Study guide: reading a modelled helical binder on a carrier domain

The target is a carrier domain-containing protein from Actinomycetota, or one domain of it; such domains typically ferry chemical intermediates on a flexible arm attached to a serine. The binder is a minibinder of 64 residues. Every structure here, and every gain or loss in binding, is a computer model's prediction, not a laboratory observation.

Target sequence: MTDRIPSPSDKQADDVVSMLLAAIAEVAPELEPELADLDHDIDFWIELQLDSMDHLAVMTQLCEQTGREIPERDYPRLTTVNALRGYLTSEIT

Starting design: GPVYSKEEILDGIRRLANLYAEADPGHAEFVRRFLDRLAAESPGMTNEQIRESFRVFMRELAAR

Modelled complex:
């Protein structure tokens, strides 16, 4: 193990997860205690009982925080923390 | 969080539900029936009842 900073891909992935959880906490602050134990492979929209307005607000804030666009047509497959992490850390083309 | 009007809530529901129908044609009839029923019934529902109906719809959709 070196003392070097993790690769850009590792840091980017950690940043995306932090930004997503922060967006959820901003939209629905009452959920913050549940986020530390959230399974990153479950559908968190359903598990956290987020409705349509919460969903749209979280995605809007996540796009603003990451500086990325996420086309709405992709939302139905972006239902887990790990799906969003993979999507936002990959090349978009 | 923010207070939304009934119209804003219904618009958000329509936007998301239609995305699920577009992503999987096998869901299209289920989505259409939900939206038709919601349009017919929502004038007599509270905003919380409408928001809850979407949560139920999403759980049912995911279970299919």
């Amino acid at each position: 193990m070196t003392d070097r900073i993790p690769s850009p891909s590792d840091k980017q992935a950690d940043d995306v997860v932090s930004m997503l959880l922060a967006a959820i906490a901003e939209v629905a602050p009452e959920l913050e205690p549940e986020l530390a134990d959230l399974d990153h492979d479950i559908d968190f929209w359903i598990e956290l009982q987020l409705d349509s307005m919460d969903h749209l607000a979280v995605m809007t804030q996540l796009c603003e925080q990451t500086g990325r666009e996420i086309p709405e047509r992709d939302y139905p497959r972006l239902t887990t923390v790990n799906a969003l992490r993979g999507y936002l850390t990959s090349e978009i083309t | 969080g923010p207070v939304y009007s009934k119209e804003e809530i219904l618009d958000g529901i329509r936007r998301l539900a239609n995305l699920y129908a577009e992503a999987d044609p096998g869901h299209a009839e289920f989505v259409r029936r939900f939206l038709d029923r919601l349009a017919a019934e929502s004038p007599g529902m509270t905003n919380e009842q409408i928001r809850e109906s979407f949560r139920v719809f999403m759980r049912e959709l995911a279970a299919r």

The starting design lays helix 1 and helix 3 against the target, with Tyr4 reaching over from a loop. The target offers a loop (Gln49 to Asp51), the helix that follows it (Ser52 to Ala57), and a second helical stretch (Glu72 to Arg77). In helix 1, binder Arg15 pairs with target Glu72 and touches Leu56, Leu16 sits among target Ser52, His55 and Leu56, and Leu19, Tyr20 and Ala23 meet target Pro76. In helix 3, binder Arg51 and Arg55 form salt bridges with target Asp51, Arg51 also pairs with Asp54, Phe54 rests on Asp51 and Ser52, and Arg59 lies on Ile46. Binder Tyr4 covers target Met53.

Each step below makes one replacement in the incumbent, the best design so far. A replacement that ranks higher is kept; otherwise the incumbent stands.

Problem: The first step is R59Y, near the end of helix 3. Does an aromatic ring serve better than arginine here?

Solution: R59Y ranks far lower, so the incumbent keeps Arg59. The arginine lies against target Ile46; the tyrosine does too, and adds a hydrogen bond to that residue's backbone. Elsewhere, binder Arg51 loses its salt bridge with target Asp54, and Phe54 and Arg55 lose contact with Asp51. A likely reason is the loss of a positive charge beside an acidic stretch of target.

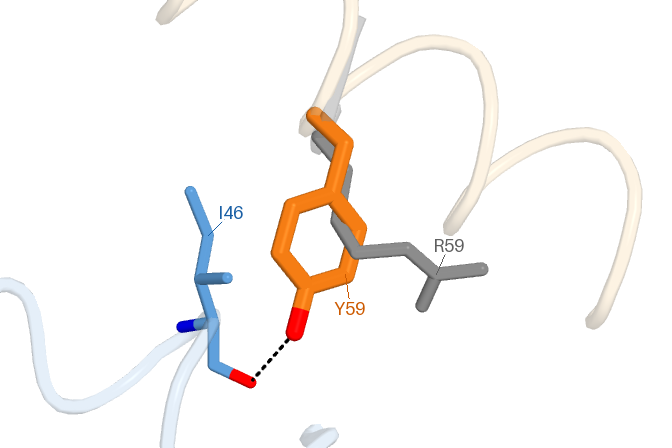
Close-up of R59Y with target Ile46; the old side chain is gray, the new one orange and the target blue. These views use one predicted model apiece and draw its polar contacts as dashes; only those that persist from model to model count as bonds in the text.

Problem: The next step is G12P, within helix 1. Can proline stand in for glycine?

Solution: The replacement is computed to be unfavorable, and Gly12 stays. Glycine only grazes target Ser52, Met53 and Leu56, whereas proline presses more firmly on Ser52 and Leu56. The extra contact does not pay off in the prediction, perhaps because proline fits poorly inside a helix.

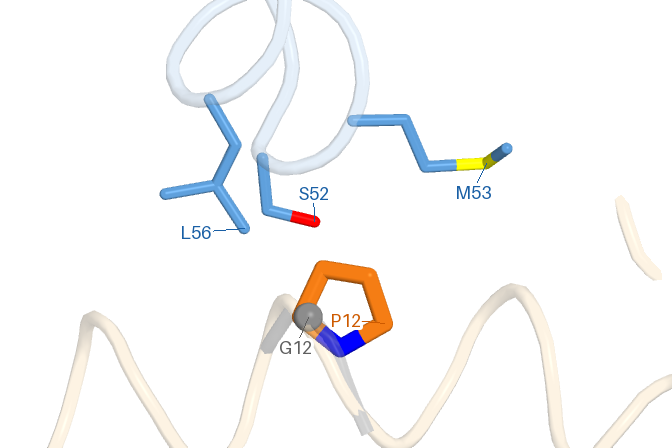
Close-up of G12P with target Ser52, Met53 and Leu56.

Problem: R15Y swaps a charged residue in helix 1 for an aromatic one. Is the charge needed?

Solution: With tyrosine, the design is expected to be a far weaker binder, so Arg15 remains. Arginine touches target Leu56 and forms a salt bridge with Glu72. Tyrosine still reaches both residues, but meets Glu72 through a hydrogen bond. The probable shortfall is charge: neutral tyrosine cannot balance an acidic glutamate as arginine does.

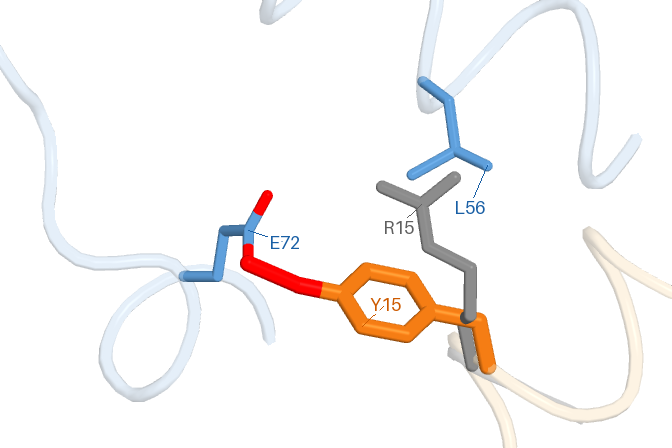
Close-up of R15Y with target Leu56 and Glu72.

Problem: Position 59 in helix 3 comes up again, now as R59L. Would a purely greasy side chain suit it?

Solution: R59L ranks lower than the incumbent, which is unchanged. Leucine keeps the contact with target Ile46. Away from the site, though, binder Arg51 loses its salt bridge with Asp54, and Arg55 loses both its contact and its salt bridge with Asp51. As with tyrosine, removing the positive charge is the plausible common cost.

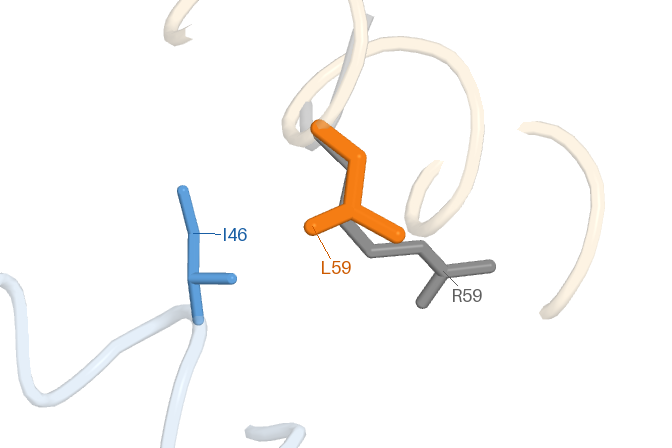
Close-up of R59L with target Ile46.

Problem: R51Y replaces an arginine in helix 3 with tyrosine. Can a ring do this residue's work?

Solution: It is computed to be highly unfavorable, and Arg51 stays. The arginine rests on target Asp51 and forms salt bridges with both Asp51 and Asp54. Tyrosine retains only the contact with Asp51, while binder Phe54 and Arg55 lose their contacts with that same aspartate. Losing a positive charge between two acidic residues probably explains much of the drop.

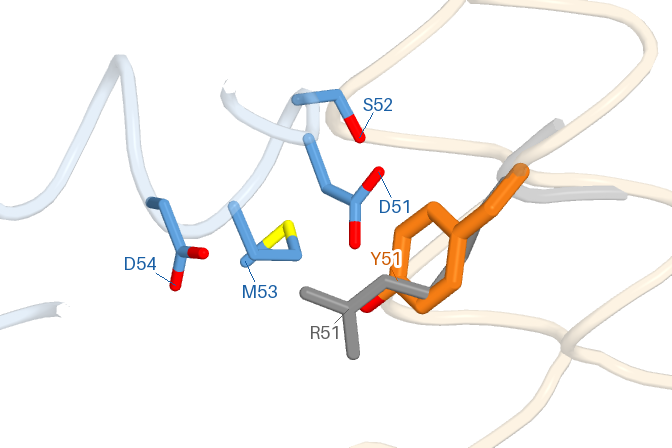
Close-up of R51Y with target Asp51, Ser52, Met53 and Asp54.

Problem: Y20V shortens a side chain in helix 1. Is a small, nonpolar residue enough at this position?

Solution: Far lower is where this variant ranks, so Tyr20 is retained. Tyrosine lies on target Pro76. For the valine design the model settles on no dependable placement, so its contacts cannot be read. Valine is much smaller than tyrosine and may leave Pro76 poorly covered.

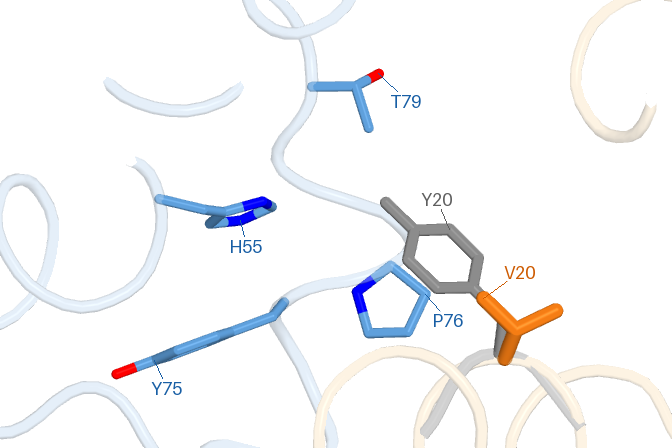
Close-up of Y20V, laid onto the earlier design's pose, with target His55, Tyr75, Pro76 and Thr79.

Problem: Y4I changes the loop residue ahead of helix 1. Does any bulky nonpolar side chain do as well as tyrosine?

Solution: The isoleucine design is expected to be a much weaker binder, and the incumbent holds. Both side chains sit against target Met53, so the list of contacts does not explain the drop. One possibility is that isoleucine, smaller and without a ring, covers the methionine less fully.

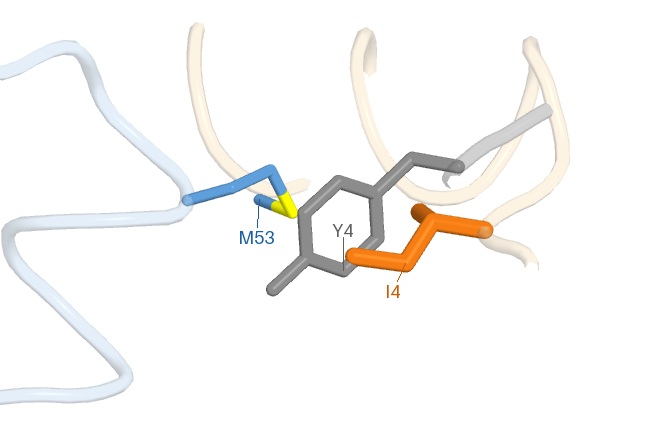
Close-up of Y4I with target Met53.

Problem: A23F enlarges a small residue toward the end of helix 1. Is there room for a large ring?

Solution: A23F ranks higher and is carried forward, so Phe23 joins the incumbent. Alanine touches only target Pro76, while phenylalanine covers Pro76 and extends to Arg77. The larger nonpolar surface is the likely source of the predicted gain.

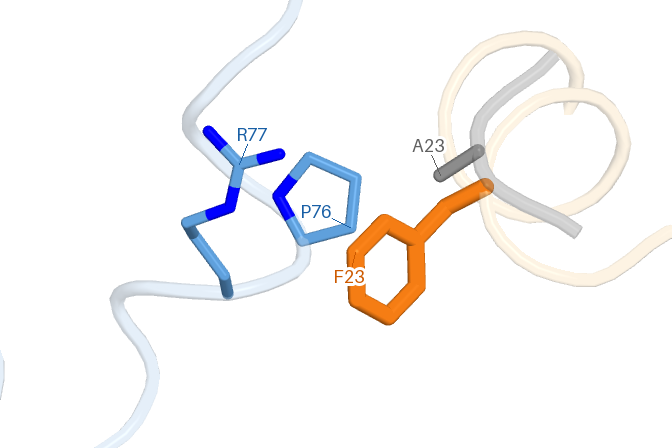
Close-up of A23F with target Pro76 and Arg77.

Problem: L16W also adds bulk, this time in the middle of helix 1. Does the surface accept it here?

Solution: The tryptophan is computed to be strongly unfavorable, and Leu16 stays beside the new Phe23. Leucine nestles among target Ser52, His55 and Leu56. With tryptophan the model gives no trustworthy placement, so no new contacts can be described. The ring system may simply be too large for the space leucine fills.

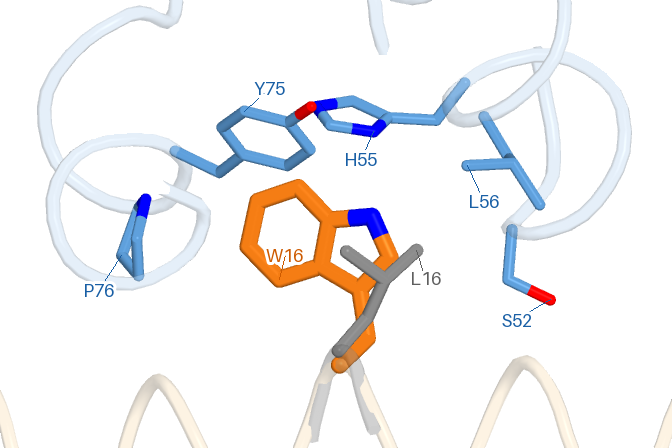
Close-up of L16W with target Ser52, His55, Leu56, Tyr75 and Pro76.

Problem: R59M tries a long, flexible, uncharged side chain at position 59. Does length make up for the missing charge?

Solution: It does not appear to: the design ranks lower, and Arg59 stays. In this incumbent the arginine merely brushes target Ile46 and Gln49, and methionine makes fuller contact with Ile46. Binder Arg15 also gains contact with Leu56, and the backbones of binder Gly1 and Ile9 gain hydrogen bonds to target Glu30 and Ser52. Against that, binder Arg51 loses its contact with Met53 and its salt bridge with Asp54, and Phe54 loses Asp51. Three uncharged residues have now fallen short here, which fits a role for positive charge.

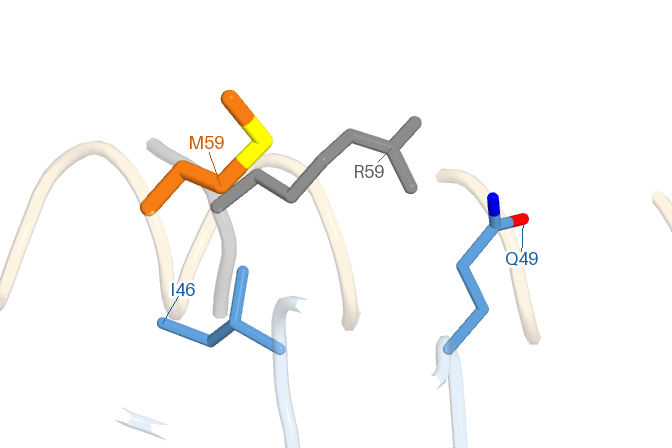
Close-up of R59M with target Ile46 and Gln49.

Problem: Y4H keeps a ring in the loop but makes it smaller and more polar. Is a ring of any kind sufficient?

Solution: Histidine is expected to make a far weaker binder, leaving Tyr4 in place. The contact with target Met53 survives, and binder Arg15 even gains one with Leu56, so the contacts again fail to account for the result. Since isoleucine also falls well short, tyrosine's combination of size and aromatic character may be what matters.

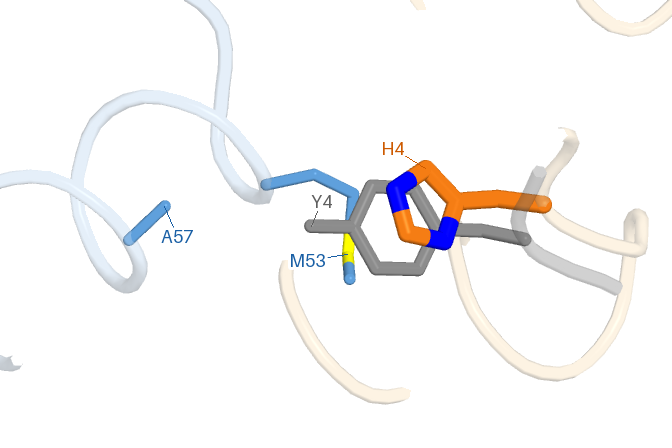
Close-up of Y4H with target Met53 and Ala57.

Problem: I13V trims a nonpolar side chain in helix 1 by one carbon. Can so small a change register?

Solution: It does: I13V ranks higher, and Val13 is carried forward alongside Phe23. Isoleucine and valine alike only skim target Ser52, and no other contact change is recorded. The contacts therefore leave the predicted gain unexplained, though a slightly smaller side chain may fit a little more easily.

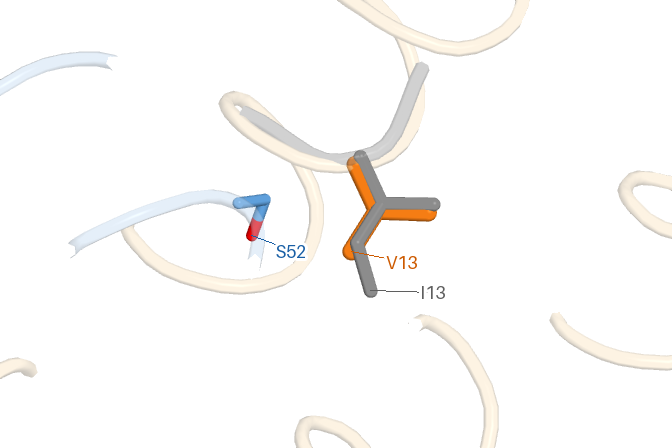
Close-up of I13V with target Ser52.

Problem: E8Y puts a large ring near the start of helix 1 in place of an acidic residue. Is more contact better here?

Solution: This replacement is computed to be unfavorable, and Glu8 remains. Glutamate scarcely meets target Met53, while tyrosine lies firmly against it. In exchange, binder Leu19 loses its contact with target Tyr75. The added bulk may disturb how the helix rests on the target.

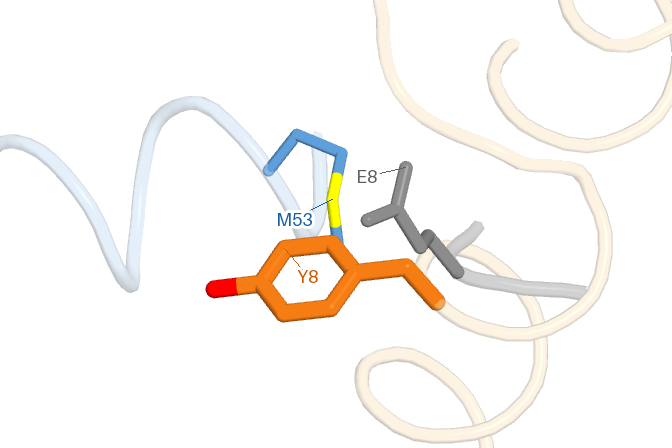
Close-up of E8Y with target Met53.

Problem: Y20Q revisits position 20 in helix 1, with Phe23 and Val13 now present. Will a polar, uncharged side chain serve?

Solution: The glutamine design is expected to be a stronger binder, so Gln20 enters the incumbent. This comes despite thinner contact: tyrosine lies on target Pro76, glutamine only grazes it, and binder Leu19 loses Tyr75. The contacts do not explain the gain. Perhaps glutamine's polarity suits a partly exposed position, where valine, tried in an earlier background, did not.

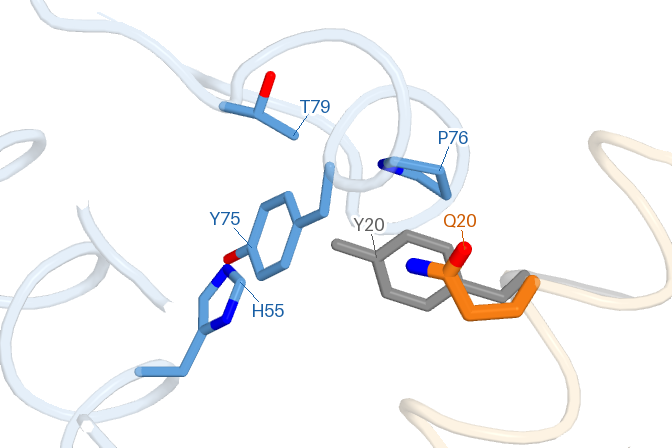
Close-up of Y20Q with target His55, Tyr75, Pro76 and Thr79.

Problem: R15S tests position 15 in helix 1 again, now with a short polar residue. Can serine hold this spot?

Solution: R15S ranks far lower, and Arg15 stays. The arginine's contact with target Leu56 and its salt bridge with Glu72 both vanish, leaving serine with a faint touch on Glu72. Serine is short and uncharged, and the loss agrees with the earlier tyrosine result: positive charge seems to matter here.

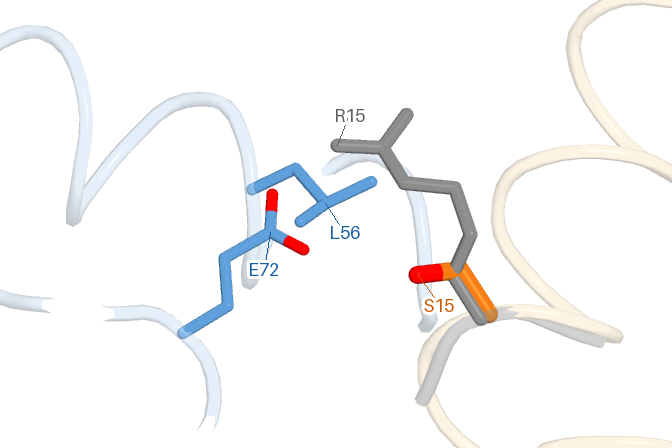
Close-up of R15S with target Leu56 and Glu72.

Problem: E8V removes the charge at position 8 in helix 1 without adding a large ring. Does the glutamate matter?

Solution: The two designs rank about level, so the incumbent keeps Glu8. Glutamate and valine each make only marginal contact with target Met53. With so little at stake at the interface, the near tie is unsurprising.

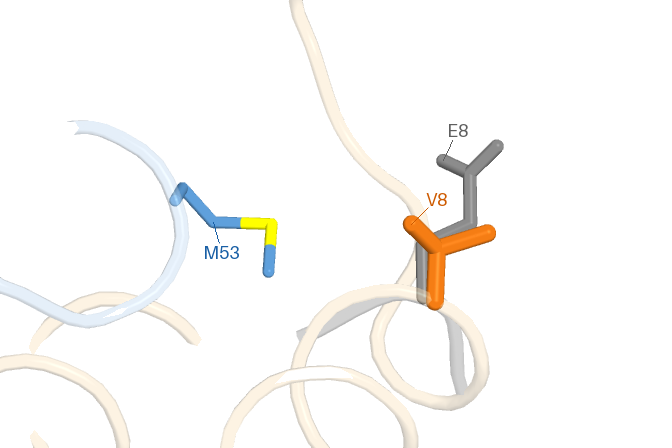
Close-up of E8V with target Met53.

Problem: V13H places a larger, polar ring at position 13 in helix 1. Would a hydrogen bond improve on valine's light touch?

Solution: V13H is computed to be far less favorable, and Val13 stays. Valine just skims target Ser52, whereas histidine contacts Asp51 and Ser52 and hydrogen bonds to Ser52. Meanwhile binder Phe54 loses its contacts with those same two residues. The bigger side chain may be crowding out the phenylalanine.

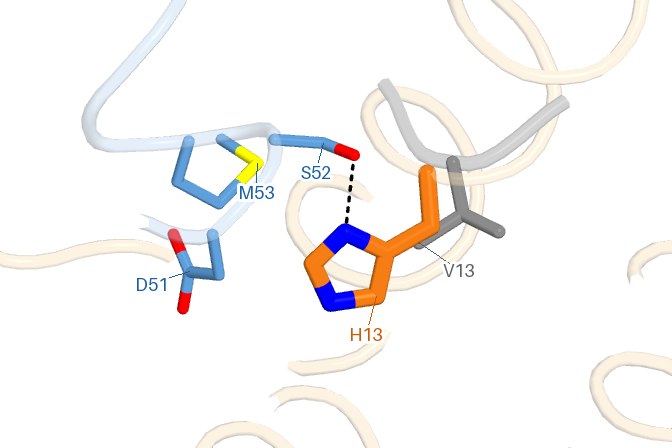
Close-up of V13H with target Asp51, Ser52 and Met53.

Problem: R51H returns to helix 3 with a residue that is smaller than arginine and mostly uncharged at neutral pH. Is it an adequate substitute?

Solution: The histidine design ranks lower, and Arg51 is kept. Arginine contacts target Asp51 and Met53 and forms salt bridges with Asp51 and Asp54; histidine keeps only the contact with Asp51. Binder Arg55 also loses its contact and salt bridge with Asp51, and Ile9 loses Met53. New contacts from Leu19 to Tyr75 and from Gln20 to Pro76 do not offset this in the prediction. Weaker positive charge is the likely cause.

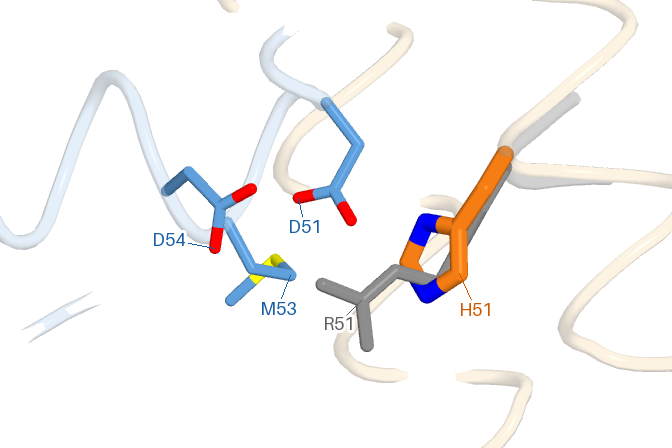
Close-up of R51H with target Asp51, Met53 and Asp54.

The overall best is therefore the incumbent carrying A23F, I13V and Y20Q, and it ranks far higher than the starting design.

Final design: GPVYSKEEILDGVRRLANLQAEFDPGHAEFVRRFLDRLAAESPGMTNEQIRESFRVFMRELAAR

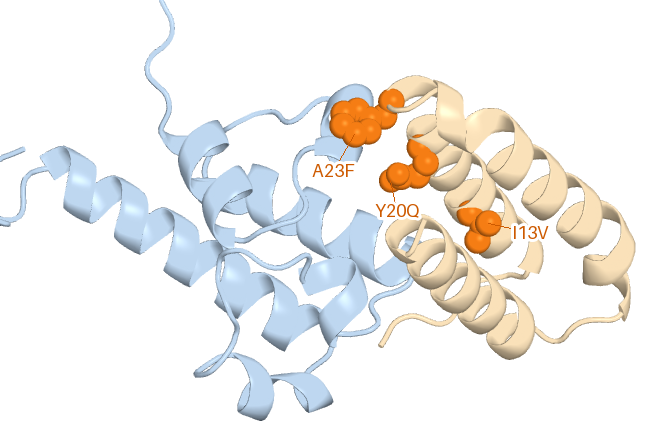
The whole final complex, with the target pale blue, the binder pale orange and the side chains that differ from the start shown as orange spheres.

What does this target want from a binder? The predictions favor positive charge facing its acidic residues. Arginine at position 15 answers target Glu72, and arginine at 51 answers Asp51 and Asp54; every substitute tried at either position ranks lower. Arg55 also pairs with Asp51 but was never replaced. Arginine is favored at 59 too, even though its direct contact is modest.

Between the charges, the target favors well-fitted nonpolar groups: tyrosine at 4 over Met53, leucine rather than tryptophan at 16 among Ser52, His55 and Leu56, and phenylalanine at 23 over Pro76 and Arg77. At 13, a small nonpolar residue is preferred to histidine. Position 20 accepts glutamine, but valine was tested there before Phe23 and Val13 arrived, so the two results are not strictly comparable. Position 8 tolerates valine but not tyrosine.

The predictions advise against proline at 12, against bulk where the fit is already close, and against trading arginine for a neutral side chain at 15, 51 or 59. They also caution against counting contacts: several replacements touch the target more and still rank lower.